Nanobody designs against a KTSC domain-containing protein

Target sequence: MNDENTRAPEGQTPARPDIALFPVESNQVKAIGYDSATETLAMQFKHGAGAIYHYPGVTKELHEALMAAESIGKFFGKHIKPLPFTKYAPEPVAETAQQAEEAA

Starting nanobody, numbered sequentially like the target: EVQLVESGGGLVQAGGSLRLSCAASGFTISSYASDWYRQAPGKQRVVVASILKNGLKIYSNSVKGRFTISRDNAKNTVYLQMNSLKPEDTAVYYCAADRESYSDDDADYWGQGTQVTVSS

Computed backbone of the complex, before any changes:
Amino acid sequence: MNDENTRAPEGQTPARPDIALFPVESNQVKAIGYDSATETLAMQFKHGAGAIYHYPGVTKELHEALMAAESIGKFFGKHIKPLPFTKYAPEPVAETAQQAEEAA
Amino acid sequence: EVQLVESGGGLVQAGGSLRLSCAASGFTISSYASDWYRQAPGKQRVVVASILKNGLKIYSNSVKGRFTISRDNAKNTVYLQMNSLKPEDTAVYYCAADRESYSDDDADYWGQGTQVTVSS
């Protein structure tokens, strides 16, 4: 079997890219992450089973506009929700490294 | 006495072009994000192009590369240049102004819409 992914036995199945998620203030959106190298927005919602969505093709400028929006949920529904996406199985929001910054 | 008035819709053959105009009165259009929505028969209204207060332009994937949103602050008008039109672009097109500050979230303004029909 091909096992180029030495940490995961499922190396033949594409894994979810590792994009750290950070909590946001929104009635709809639980957490957001962004990978500028791949121009991919990661998003998790407060409703549903906690699936993680990746939106490729989200430019740095669009991500900055989202994070600056007064209503992240409204901005998402208008500009991001219609874009192509990949849905991944739920994963807990990373809480150890990122939550320490919020306490400061 | 806030108004948005769309114009420039019509019947056009596939591959053709139209330019929609959205004239604002009663407020300064550049103080808002401006949107073009469309609603095809039997479908929900969806945004296809937006221009933010800071000038950033955002397009849906279905129109990216074919449509161009622009704003003329001197004329208090937002435009949608629609090129390479396809039959699936047939819809009523609505102009909307969206306050980026939500101290009053019922401040959205809408035009009455203009019909665009693209024949094959």

All structures and binding effects described here are predictions, not measurements.

What does the nanobody change Y102->S do in CDR3, where the tyrosine rests against target E70 and S71? Predicted binding is improved, and this design becomes the reference. The serine only grazes target S71 and K74, but binder D98 now packs against K74, binder D104 forms a backbone hydrogen bond with it, and binder S101 meets target E70. Removing the ring probably lets the loop settle closer.

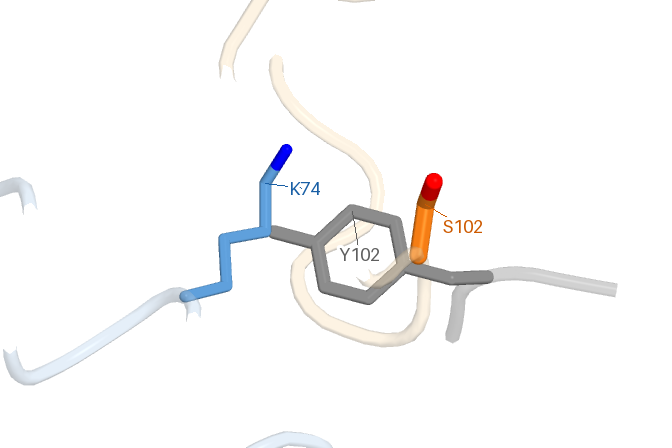
Y102->S near target K74, with the old binder laid onto the new pose (old side chain gray, new one orange, target residues blue). Dashes in these pictures mark polar contacts in a single prediction; a bond that most other predictions lack is treated as absent in the text.

Binder S50 in CDR2 lightly touches target K78 and H79, so how does S50->A fare? The modelled interaction gets weaker, and the serine stays. Alanine keeps only a faint contact with H79, suggesting that the hydroxyl is useful beside these polar residues.

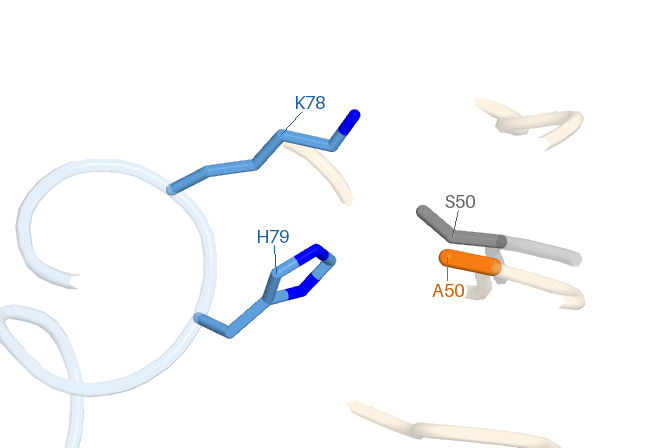
S50->A beside target K78 and H79.

What follows from L52->H, at a CDR2 leucine that brushes target A65, F75 and H79? Predicted binding is about the same, so the reference stands. The histidine lies against F75 and hydrogen bonds to H79, while binder S101 gains a backbone hydrogen bond to target E70. These added contacts do not explain the flat result.

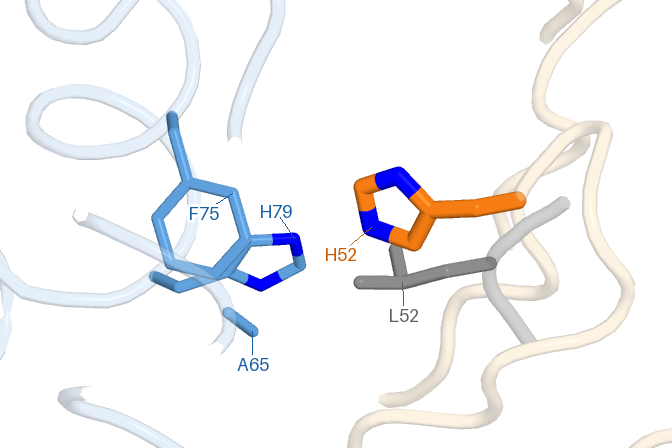
L52->H with target A65, F75 and H79.

Binder D35 in CDR1 lies against target K78 in a salt bridge, and binder L56 in CDR2 leans on target E61. What happens with D35->Y and L56->E? The pair is expected to hurt greatly and is dropped. No reliable binding arrangement emerges, plausibly because one change removes a salt bridge and the other puts an acid beside E61.

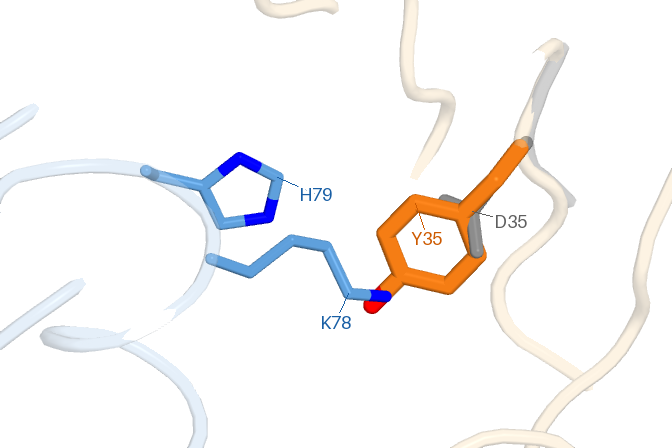
D35->Y near target K78 and H79, laid onto the reference pose.

How do L56->V, D98->E and D106->I compare, given that binder L56 contacts target E61, binder D98 forms salt bridges with target K74 and K78, and binder D106 has a backbone hydrogen bond to K74? The design is far inferior by the score, cannot be placed with confidence, and is set aside. Glutamate's extra length may misalign the salt bridges, though the three effects cannot be separated.

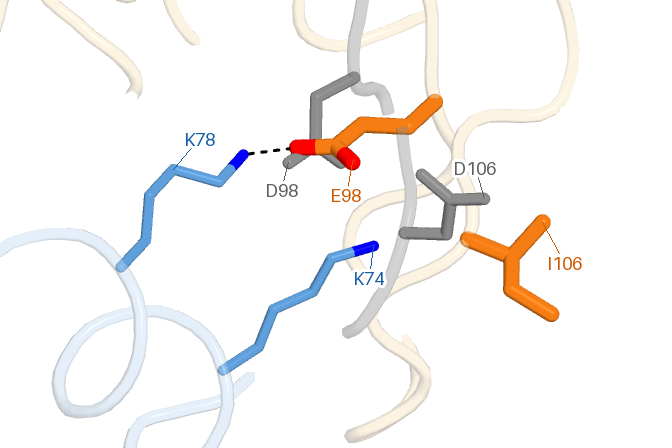
D98->E and D106->I with target K74 and K78.

Binder S101 rests on target E70, and binder S102 skims target S71 and K74. What comes of S101->G with S102->Y? Predicted binding is sharply reduced, so both serines remain. The binder's placement becomes uncertain, perhaps because glycine loosens the loop just as the bulky ring returns.

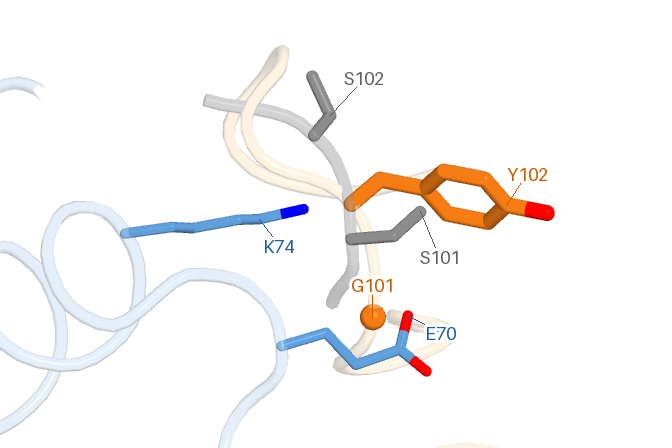
S101->G and S102->Y near target E70 and K74.

What if S101->G and S102->Y are joined by D108->E, at a CDR3 position with no lasting target contact? The modelled interaction again gets much weaker than in the reference, which stays. There is still no dependable pose, so lengthening this acid apparently cannot offset the other two changes.

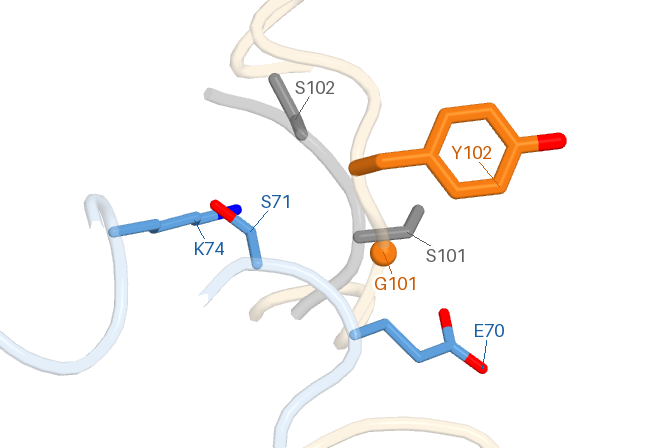
S101->G and S102->Y with target E70, S71 and K74.

Binder S50 grazes target K78 and H79, binder E100 grazes target E70, S71 and K74, and binder D104 has a backbone hydrogen bond to K74. How do S50->H, E100->Y and D104->H perform? They are expected to hurt badly, and none is kept. No clear pose is found; three new rings may be too much bulk for this patch.

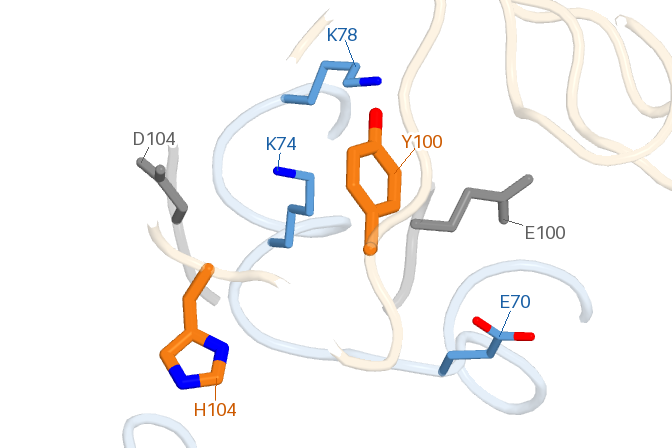
E100->Y and D104->H near target E70, K74 and K78, laid onto the reference pose.

What about I29->L, S102->Y and D105->Y, where binder I29 in CDR1 makes no steady contact, S102 skims target S71 and K74, and binder D105 skims K74? Predicted binding is reduced, and the reference holds. Binder Y102 again lies on target E70 and S71, while binder L29 and Y105 find no steady partner. Binder K53 loses a salt bridge to E70, and binder D98 its packing on K74, consistent with tyrosine at 102 displacing more useful contacts.

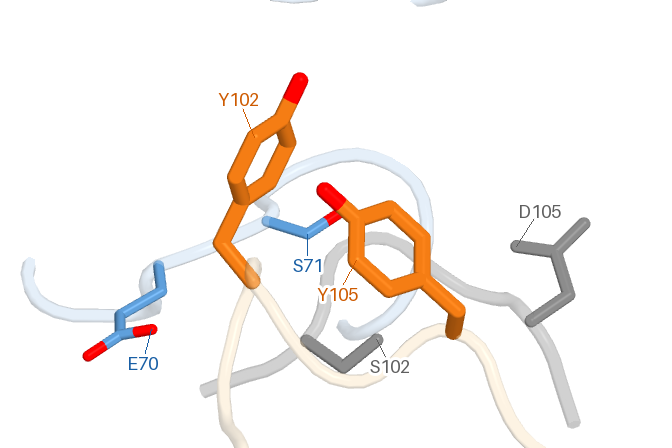
S102->Y and D105->Y with target E70 and S71, the old binder laid onto the new pose.

With binder D35 paired to target K78 and binder L56 against target E61, what do D35->Y and L56->F bring? The design is far inferior by the score and is discarded. Like the earlier design containing Y35, it has no trustworthy pose, which casts suspicion on the lost salt bridge.

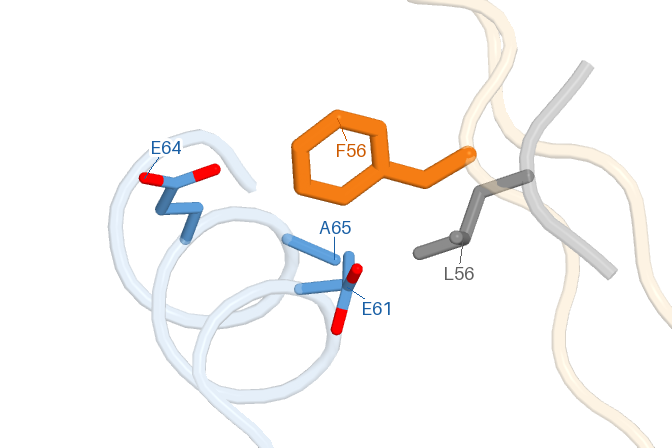
L56->F near target E61, E64 and A65.

Binder S50 brushes target K78 and H79, binder S102 brushes target S71 and K74, and binder D104 shares a backbone hydrogen bond with K74. What is the effect of S50->I, S102->T and D104->T? Predicted binding is greatly reduced, and the reference is retained. The binder finds no settled position. All three new side chains branch next to the backbone, which may crowd the interface or strain the loops.

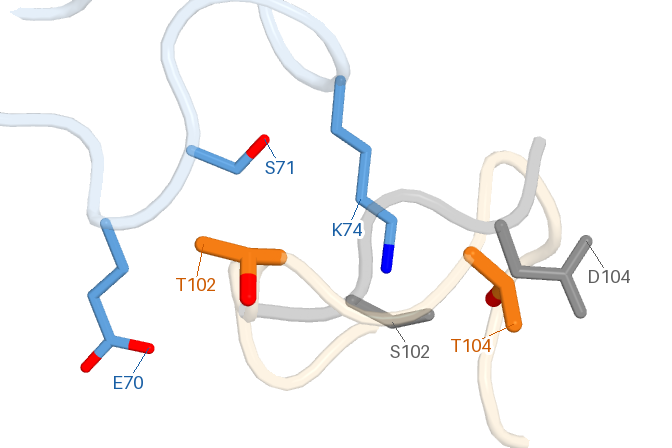
S102->T and D104->T near target E70, S71 and K74.

How does L56->F, at the CDR2 contact with target E61, do alongside D104->S, at a backbone hydrogen bond to target K74? The modelled interaction gets stronger, and both changes enter the reference. The phenylalanine spreads over target E61, L62 and A65, and the serine preserves the backbone bond. Broader nonpolar packing on the helix is a likely reason, though neither change is tested alone.

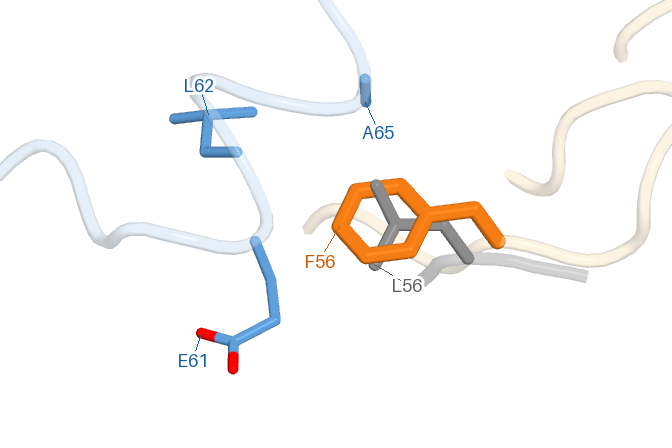
L56->F with target E61, L62 and A65.

Binder D98 lies against target K74 and forms salt bridges with both K74 and K78. Where does D98->N lead? It is expected to hurt severely, so the aspartate stays. No convincing complex is predicted. Asparagine has nearly the same shape but no charge, which suggests that the attraction to the two lysines is what matters.

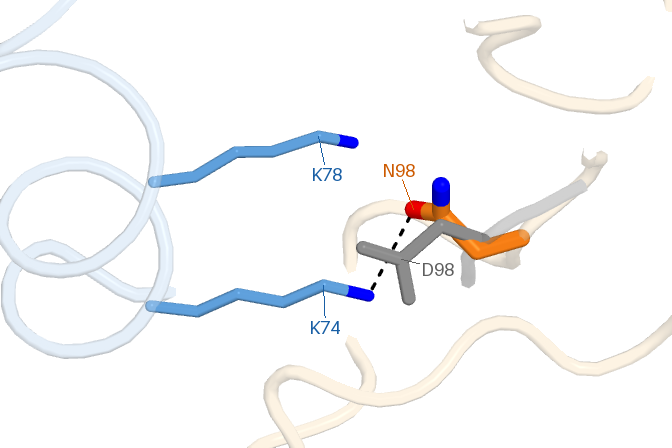
D98->N with target K74 and K78.

Neither binder S31 in CDR1 nor S103 in CDR3 touches the target consistently, so what do S31->N and S103->E do? Predicted binding is essentially unchanged, and neither is adopted. The asparagine still lacks a steady partner, and the glutamate only skims target N27, Q28 and S71, probably too lightly to count.

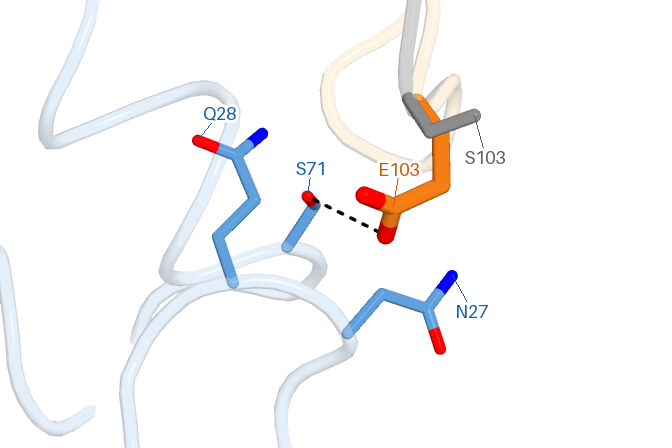
S103->E near target N27, Q28 and S71.

How do I29->L, D105->L and A107->P fare, when binder D105 just reaches target K74 and the other two positions have no lasting contact? The design is superior by the score and becomes the reference. Binder L105 lies across target K74, G77 and K78, while binder L29 and P107 stay off the interface. Binder R99 gains a backbone hydrogen bond to K74. Binder D35 and D98 lose their packing against the lysines but keep their salt bridges. Leucine may suit the nonpolar stems of the lysines, and proline may stiffen the loop, but their contributions are not isolated.

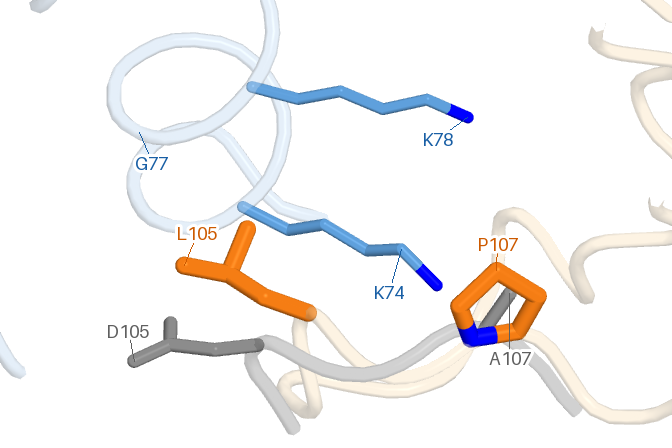
D105->L and A107->P with target K74, G77 and K78.

Binder S50 lightly touches target K78 and H79, and binder S101 now only grazes target E70. What results from S50->F with S101->D? The modelled interaction gets far weaker, and both are dropped. The phenylalanine presses on K78 and H79, and binder L52 meets target F75, but framework V47 loses its contact with K78. The new aspartate sits close to E70. Crowding at 50 and repulsion between the acids could both contribute.

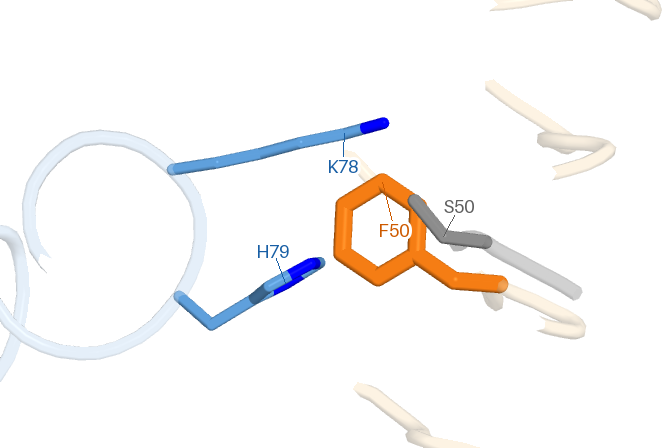
S50->F beside target K78 and H79.

What does D98->L do, at the aspartate that bridges target K74 and K78? Predicted binding is steeply reduced, and the reference stands. No reliable pose remains. Leucine cannot pair with either charge, so this result supports the same reading as the asparagine design.

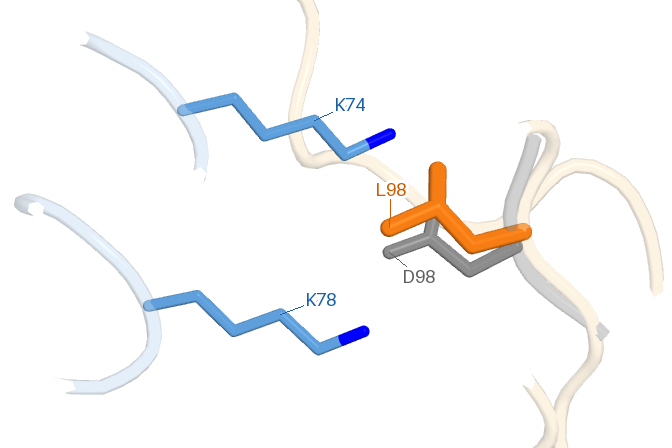
D98->L near target K74 and K78, laid onto the reference pose.

Binder E100 sits near the like charge of target E70, binder S102 skims target S71 and K74, and binder S104 has a backbone hydrogen bond to K74. How do E100->W, S102->R and S104->L turn out? The design is far inferior by the score and is not kept. The tryptophan rests on target K74 and F75, the arginine finds no steady partner, and the leucine retains the backbone bond. Binder R99, however, loses its own bond to K74. The added bulk may distort CDR3, outweighing any relief from removing the acid.

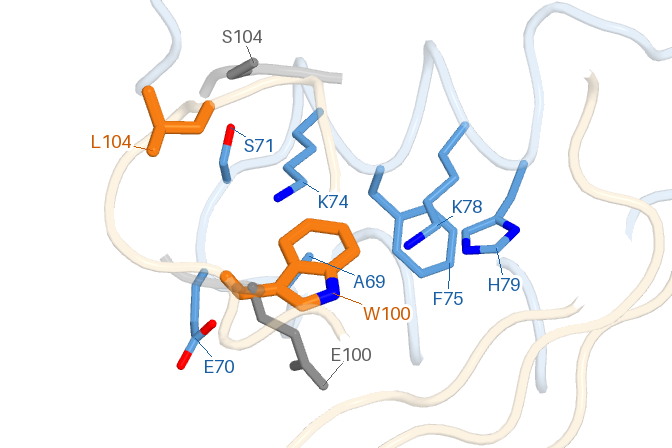
E100->W and S104->L with target E70, K74, F75, K78 and their neighbours.

The best design overall carries I29->L, L56->F, Y102->S, D104->S, D105->L and A107->P, and its predicted binding is greatly improved over the start.

Final sequence: EVQLVESGGGLVQAGGSLRLSCAASGFTLSSYASDWYRQAPGKQRVVVASILKNGFKIYSNSVKGRFTISRDNAKNTVYLQMNSLKPEDTAVYYCAADRESSSSLDPDYWGQGTQVTVSS

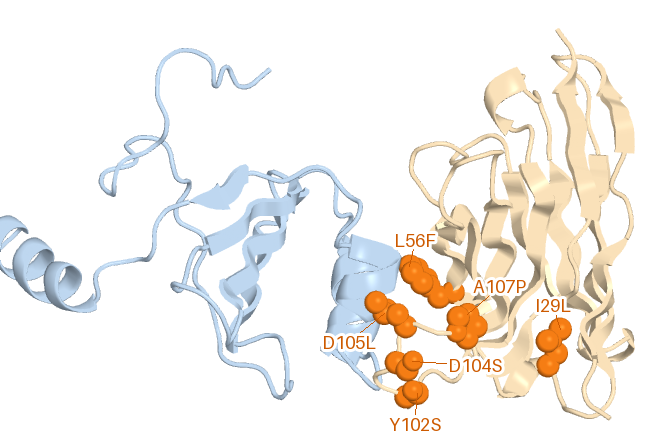
The whole final complex, with the target pale blue, the binder pale orange and the side chains that differ from the start as orange spheres.

The predictions favor a binder built around target K74 and K78. Aspartates at binder positions 98 and 35 supply the salt bridges, with the clearest evidence for 98. Binder R99 and S104 add backbone hydrogen bonds to K74, and a leucine at 105 and framework V47 provide nonpolar contact with the lysines. In CDR2, the favored design has an aromatic ring at 56 against target E61, L62 and A65, binder I58 against target L62, F75 and H79, and binder K53 paired with target E70. Small polar serines are preferred at binder positions 50 and 102. The predictions argue against removing the charge at 98 or restoring tyrosine at 102. Less directly, since these changes come in combinations, they also discourage tyrosine at 35, an acid at 101, and large side chains at 50, 100 and 104.